User: A phenylalanine, the only one in the site, sits on a helix of my target, the DNA-binding protein H-NS-like C-terminal domain-containing protein from Cardiobacterium.

The target sequence is: MSLEDLFNQVDNLNNDDFEALINHVDKQKKRRARDILAEAQRQASRFISSAEGGKPATQRTAMPPRYRNPHNHSQTWSGMGRQPQWFKENLEHGMSEHDMQI

The starting 90-residue minibinder is: GMRVYAEETKNYILQSFAINENGKSSFVMANKYPGEPFRFYYFDKETKKLHRFKTLKEFEEFYKKNKSKFSEQERIAFDHIIKWAKVLGA

Co-folded model of the target and the binder:
Amino acid sequence: MSLEDLFNQVDNLNNDDFEALINHVDKQKKRRARDILAEAQRQASRFISSAEGGKPATQRTAMPPRYRNPHNHSQTWSGMGRQPQWFKENLEHGMSEHDMQI
Amino acid sequence: GMRVYAEETKNYILQSFAINENGKSSFVMANKYPGEPFRFYYFDKETKKLHRFKTLKEFEEFYKKNKSKFSEQERIAFDHIIKWAKVLGA
Repeated sequence: MSLEDLFNQVDNLNNDDFEALINHVDKQKKRRARDILAEAQRQASRFISSAEGGKPATQRTAMPPRYRNPHNHSQTWSGMGRQPQWFKENLEHGMSEHDMQI
Repeated sequence: GMRVYAEETKNYILQSFAINENGKSSFVMANKYPGEPFRFYYFDKETKKLHRFKTLKEFEEFYKKNKSKFSEQERIAFDHIIKWAKVLGA
């Protein structure tokens, strides 16, 4: 089947089937992204970092982080409330706020 | 060493490689907030500056132009971020 034939079939879907196709494609994109991540983790193991017990990525509330410590990626800050010690230290050592903003 | 972080919340998605070599830290990262395009980042361990890229094209051009100066770990990080972002529609 050519890609053109597939596109023509997609054009003829009713709205319910079209939404189902979109959901299926989204699932496939996520599966492929997960596979790429898994390969990245395997390649990372070639550069063994003993005692770097991985803290999982920080669970976030509804607010995404605005800042991340370039020297320790497990450290983030939403920009709300009191400045973390790592943020103050980075500023004191000449790093700009812009160099931490994500 | 190199660590891979992946975050997926209702508000954004992110993949990041944090790299520490000879006591110096760099990272390669991409994220996407709802309703916004992917953004890409490289933290340069030598200059201690955070490079930002608004498009995958700019990020790829930067990588290609500077590839020879990146370490093996940094190149792996760039390659995986680019592949990951492409699959997700960046």

Reply: That is target F47, which meets binder M2, E72, Q73 and I76. These structures and effects are computational: prediction, not an assay, decides each outcome. Each trial mutates the incumbent, the best binder so far.

User: Binder A6 touches target L37, Y33 meets target P64 and P65, and E72 contacts target F47 and salt-bridges R46. Real talk, is combining A6L, Y33F and E72D bad news for binding?

Reply: Yes, predicted binding suffers, so the starting design stays. No reliable pose emerges. Leucine may crowd the target helix, or the shorter aspartate may miss its partner, but neither is isolated.

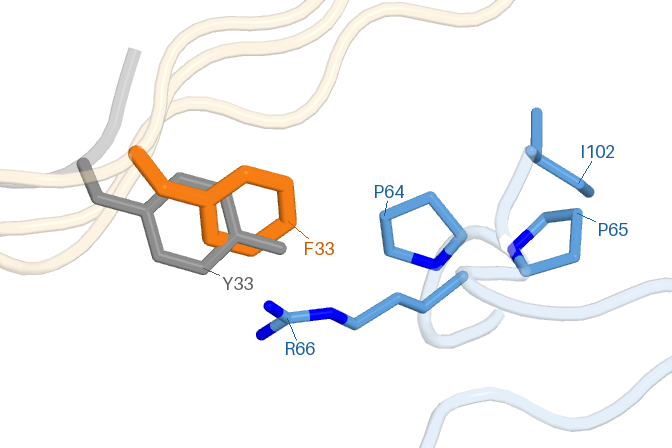
Y33F, with the old side chain gray, the new one orange, and target P64, P65, R66 and I102 blue. These views use one predicted model apiece and draw its polar contacts as dashes; the discussion ignores those that don't recur across predictions.

User: Binder N11, in a loop, grazes target A62 and P64. Predict the outcome of N11D on complex formation.

Reply: It is predicted to be about unaffected, so the mutation is not kept. Aspartate finds no lasting partner, suggesting that this position contributes little.

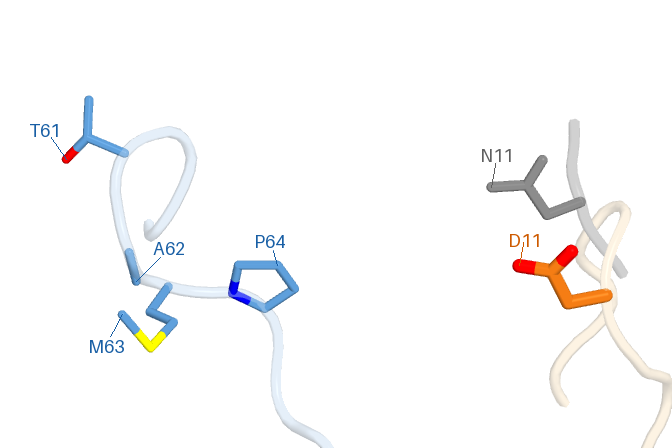
N11D with target T61, A62, M63 and P64.

User: Binder A18 rests against target H73, while Y33 touches target P64 and hydrogen-bonds to the P65 backbone. Does the A18E, Y33F variant bind more tightly than the incumbent?

Reply: No, about as tightly in the prediction, and the incumbent stays. The binder shifts, E18 has no stable contact, and F33 meets target R66. Binder Y5 and S16 also lose target H73, so this region may allow several comparable arrangements.

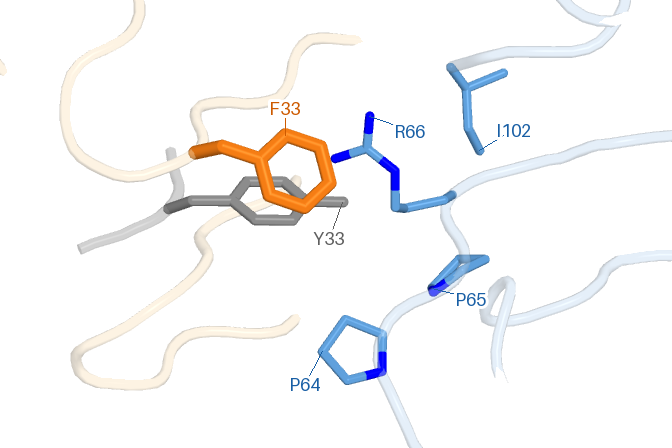
Y33F with target P64, P65, R66 and I102.

User: Binder L14, on the second strand, only brushes target R68. Tell me if L14E compromises binding.

Reply: No, predicted binding is intact, though the mutation is not adopted. Glutamate could in principle pair with arginine, but the pose moves and E14 makes no persistent contact.

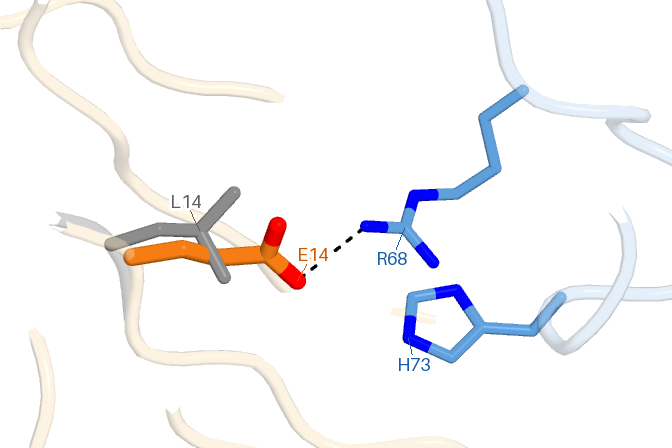
L14E with target R68 and H73.

User: Binder N11 skims target A62 and P64, and F27, on the third strand, lies against target P70 and H73. Does N11S with F27V strengthen the hold?

Reply: No, modelled binding stays roughly where it is, and so does the incumbent. S11 has no regular partner, while V27 meets target M63 in a shifted pose. A smaller hydrophobic side chain seems tolerable there.

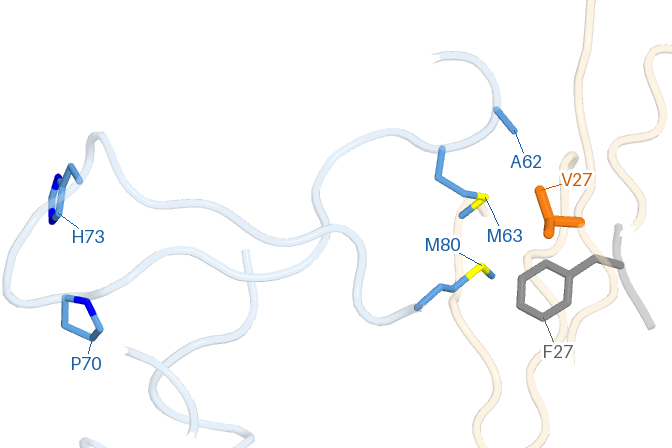
F27V with target A62, M63, P70, H73 and M80.

User: Binder Y5 touches target H73, and Y33 meets target P64 and P65. Would Y5H with Y33F likely compromise the hold?

Reply: Unlikely; the predicted hold is much the same, and neither is kept. The binder repositions, leaving H5 unengaged and F33 against target Q101. The hydroxyl of binder Y33 appears dispensable in this design.

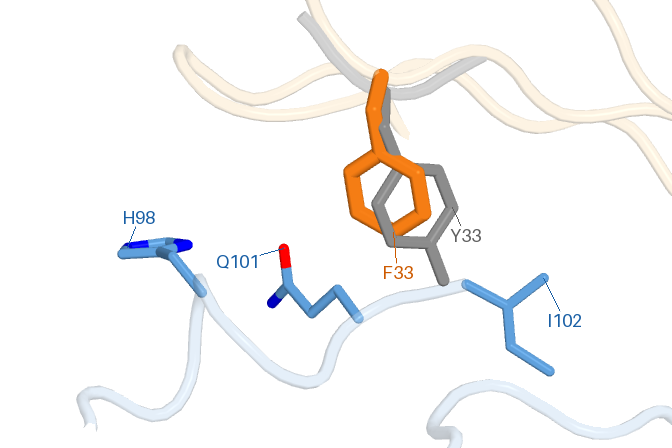
Y33F with target H98, Q101 and I102, the old binder laid onto the new pose.

User: Binder V4 sits against target A40 and Q41, A6 against target L37, and Q73 against target F47. Are V4Y, A6W and Q73V together bad news?

Reply: Yes, computed binding suffers, and all three are dropped. The binder has no dependable placement. Two large aromatics may not fit where small side chains lie against the target helix, although Q73V could also contribute.

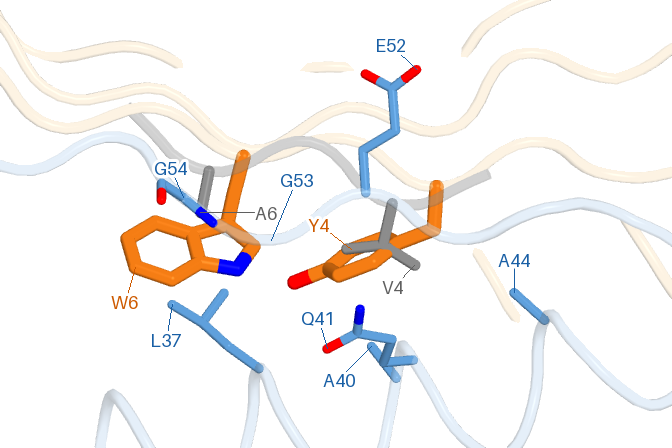
V4Y and A6W with target L37, A40, Q41 and A44.

User: Back to binder F27, which contacts target P70 and H73. Predict the outcome of F27N on complex formation.

Reply: It is predicted to be strongly disfavored, so phenylalanine stays. No convincing pose remains. Since valine is tolerated alongside N11S and polar asparagine is not, the position probably needs hydrophobic character, for the interface or the binder's own fold.

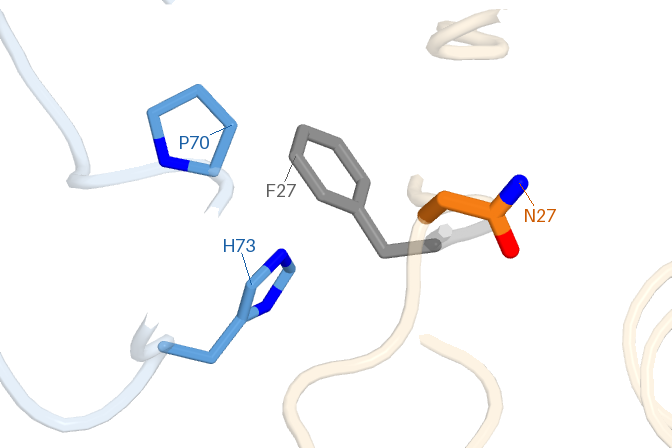
F27N with target P70 and H73, the variant laid onto the earlier pose.

User: On the binder's second helix, Q73 touches target F47, I76 touches target Q43 and F47, and H80 touches target E39 and A40. Does the Q73E, I76E, H80L variant bind more tightly?

Reply: No, it is predicted to bind less tightly and is set aside. Its placement is uncertain. Two new negative charges beside the target's phenyl ring plausibly spoil nonpolar packing, but their effect cannot be separated from that of H80L.

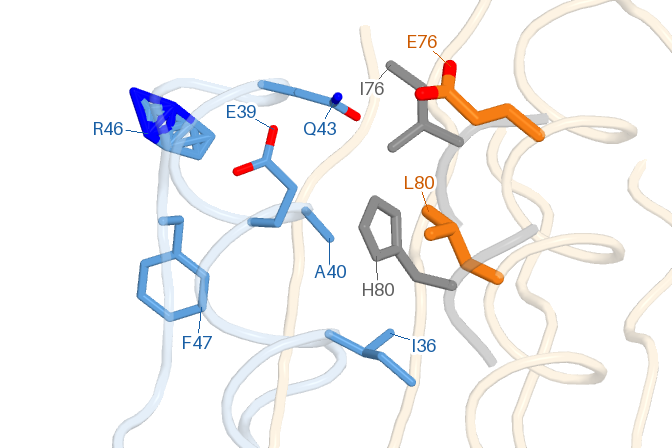
H80L and I76E with target I36, E39, A40, Q43, R46 and F47.

User: Further along that helix, binder W84 rests on target A33. Tell me if W84F compromises binding.

Reply: It doesn't; it strengthens predicted binding, and this variant becomes the incumbent. F84 still rests on target A33, while binder R3 loses target G54. The smaller ring may fit the helix surface more comfortably, though the contacts alone don't explain the gain.

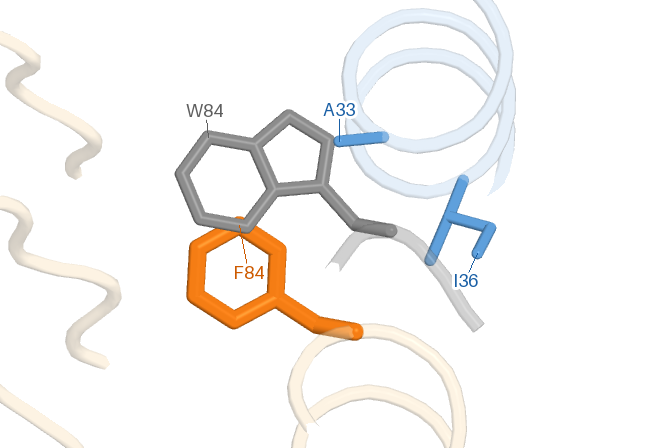
W84F with target A33 and I36.

User: In this incumbent, binder S25 hydrogen-bonds to target H71, Y33 now bonds to the backbone of target H98 and Q101, and E72 touches target F47. Do S25Y, Y33K and E72P strengthen the hold?

Reply: No, predicted binding gets much weaker, and none is kept. There is no trustworthy pose to inspect. Proline may disrupt the binder's helix, and tyrosine may be too bulky for the serine's place, but the cause remains unresolved.

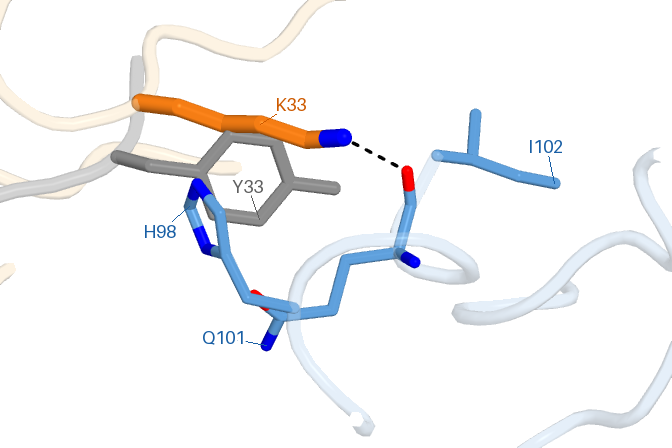
Y33K with target H98, Q101 and I102.

User: Binder Q15, on the second strand, hardly reaches target L37, while Y33 holds the backbone of target H98 and Q101. Would Q15F with Y33R likely compromise the hold?

Reply: Unlikely; the hold is expected to tighten, and both join W84F in the incumbent. F15 nestles against target I36, L37 and A40, and R33 keeps the backbone hydrogen bonds. Covering that hydrophobic patch with a ring is a plausible explanation, though neither mutation is tested alone.

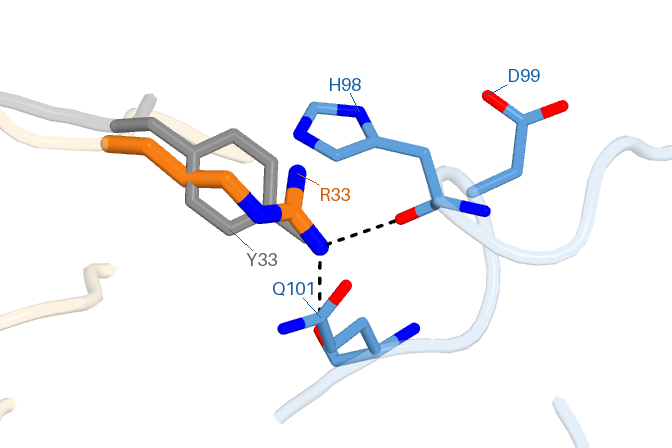
Y33R with target H98, D99 and Q101.

User: Binder G1 grazes target F47, Y12 touches target I102, and S25 hydrogen-bonds to target H71. Are G1V, Y12L and S25Y bad news for binding?

Reply: Yes, modelled binding suffers, and the incumbent stands. In an altered pose, V1 brushes target F47 and T61, L12 brushes target R66, and Y25 meets target A62. Binder Y5 loses target R68 and H73. S25Y again accompanies a loss, which makes it suspect without isolating it.

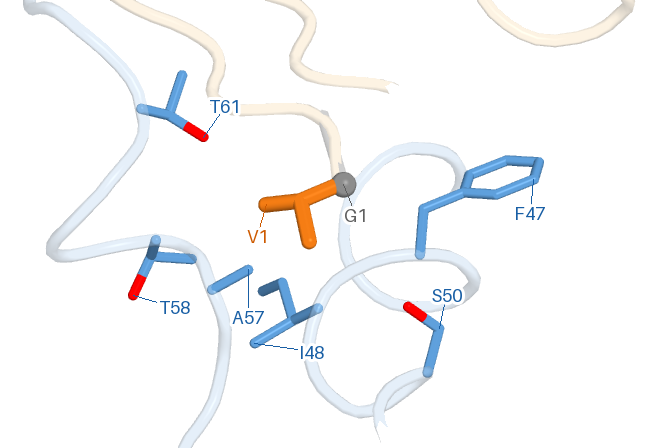
G1V with target F47, I48, S50 and T61, the old binder laid onto the new pose.

User: Binder M2, on the first strand, lies against target Q43, A44 and F47. Predict the outcome of M2L on complex formation.

Reply: It is predicted to be essentially unaffected, so the incumbent is unchanged. Leucine keeps target A44 and F47 but loses Q43. Either hydrophobic side chain seems adequate.

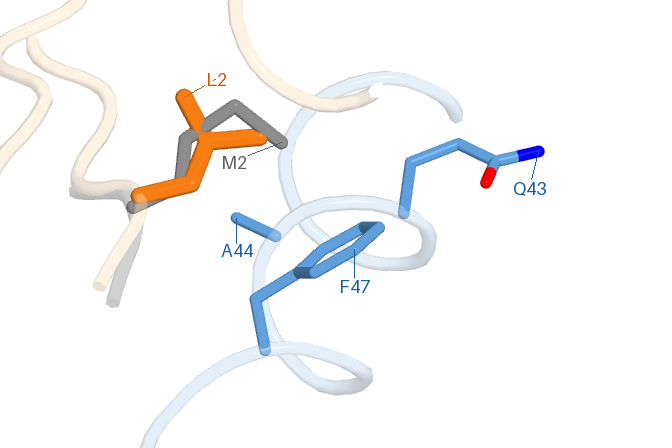
M2L with target Q43, A44 and F47.

User: Binder V87, near the end of the second helix, contacts target K29, R32 and I36. Does the V87R variant bind more tightly than the incumbent?

Reply: No, far less tightly by prediction, so valine stays. R87 retains only target I36, and the binder shifts, pulling its M2 off target Q43 and A44. A long, positive side chain is probably repelled by target K29 and R32, where compact valine can lie against their carbon chains.

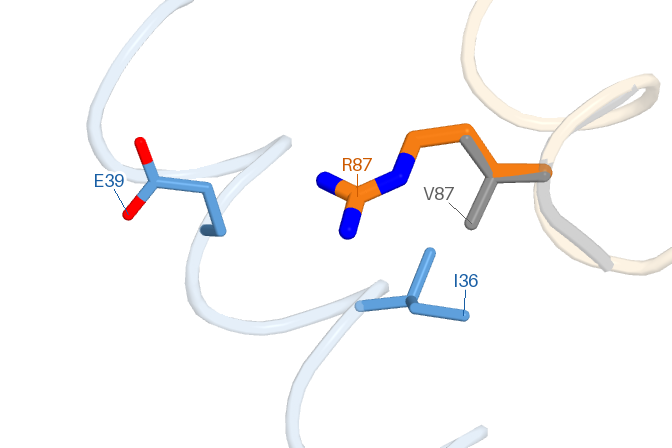
V87R with target I36 and E39, the old binder laid onto the new pose.

User: Binder R33 bonds to the backbone of target H98 and Q101, and F43 touches target H71 and H93. Tell me if R33K with F43Y compromises binding.

Reply: Yes, predicted binding is compromised, and both are discarded. Y43 keeps the same partners, but K33 only skims target H98, and binder S25 loses its hydrogen bond to target H71. Lysine may bridge backbone oxygens less well than arginine, though F43Y could share the blame.

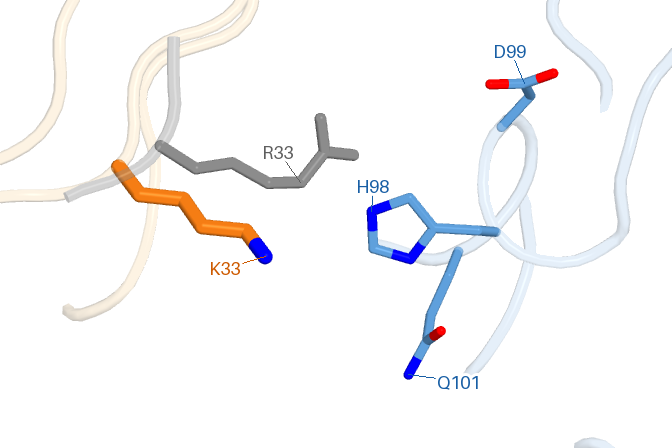
R33K with target H98, D99 and Q101.

User: Binder M2 touches target Q43, A44 and F47, while binder E46, in a loop, and D79, on the second helix, have no consistent target contact. Do M2L, E46D and D79E strengthen the hold?

Reply: Yes, they strengthen predicted binding, and all three enter the incumbent. L2 meets target A44 and F47, while D46 and E79 remain unengaged. M2L alone is neutral, so the acidic swaps or the combination may matter, but the contacts don't show how.

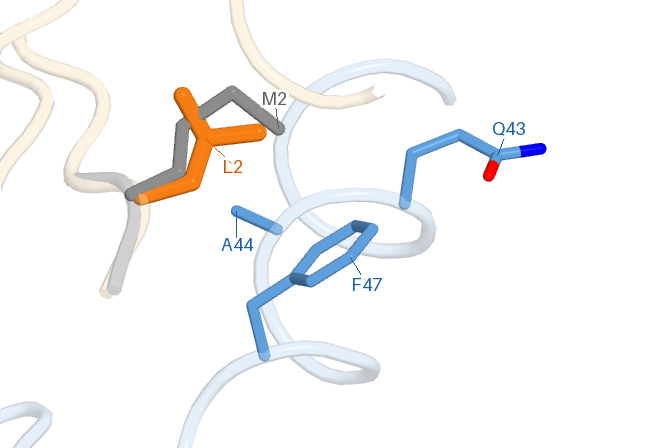
M2L with target Q43, A44 and F47.

User: Which design is best overall?

Reply: The one carrying M2L, Q15F, Y33R, E46D, D79E and W84F, which is predicted to bind far better than the start.

Its sequence is: GLRVYAEETKNYILFSFAINENGKSSFVMANKRPGEPFRFYYFDKDTKKLHRFKTLKEFEEFYKKNKSKFSEQERIAFEHIIKFAKVLGA

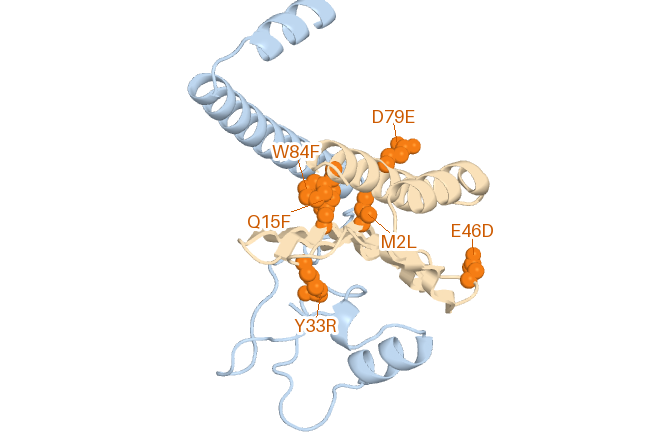
The whole final complex, with the target pale blue, the binder pale orange and the side chains that differ from the start as orange spheres.

User: So what does this target want from a binder?

Reply: The predictions favor fitted, largely nonpolar cover along the target helix. Binder L2 and I76 meet target F47, small V4 and A6 join aromatic F15 over target L37 and A40, and F84, V87 and L88 gather around target A33. Phenylalanine is preferred to tryptophan at binder position 84, and valine strongly to arginine at 87.

On the target's loops, they favor a mix of packing and hydrogen bonds. Hydrophobic binder F27 meets target P70, H71 and M95, small S16 and S25 bond to target H73 and H71 respectively, R33 holds the backbone of target H98 and Q101, and R52 salt-bridges target D99.

The clearest things to avoid in the binder are polar asparagine at 27 and positive arginine at 87. Less certainly, because the evidence comes from combined mutations, the predictions also disfavor bulk at 4, 6 and 25, lysine at 33, proline in the second helix, and new acidic side chains facing target F47.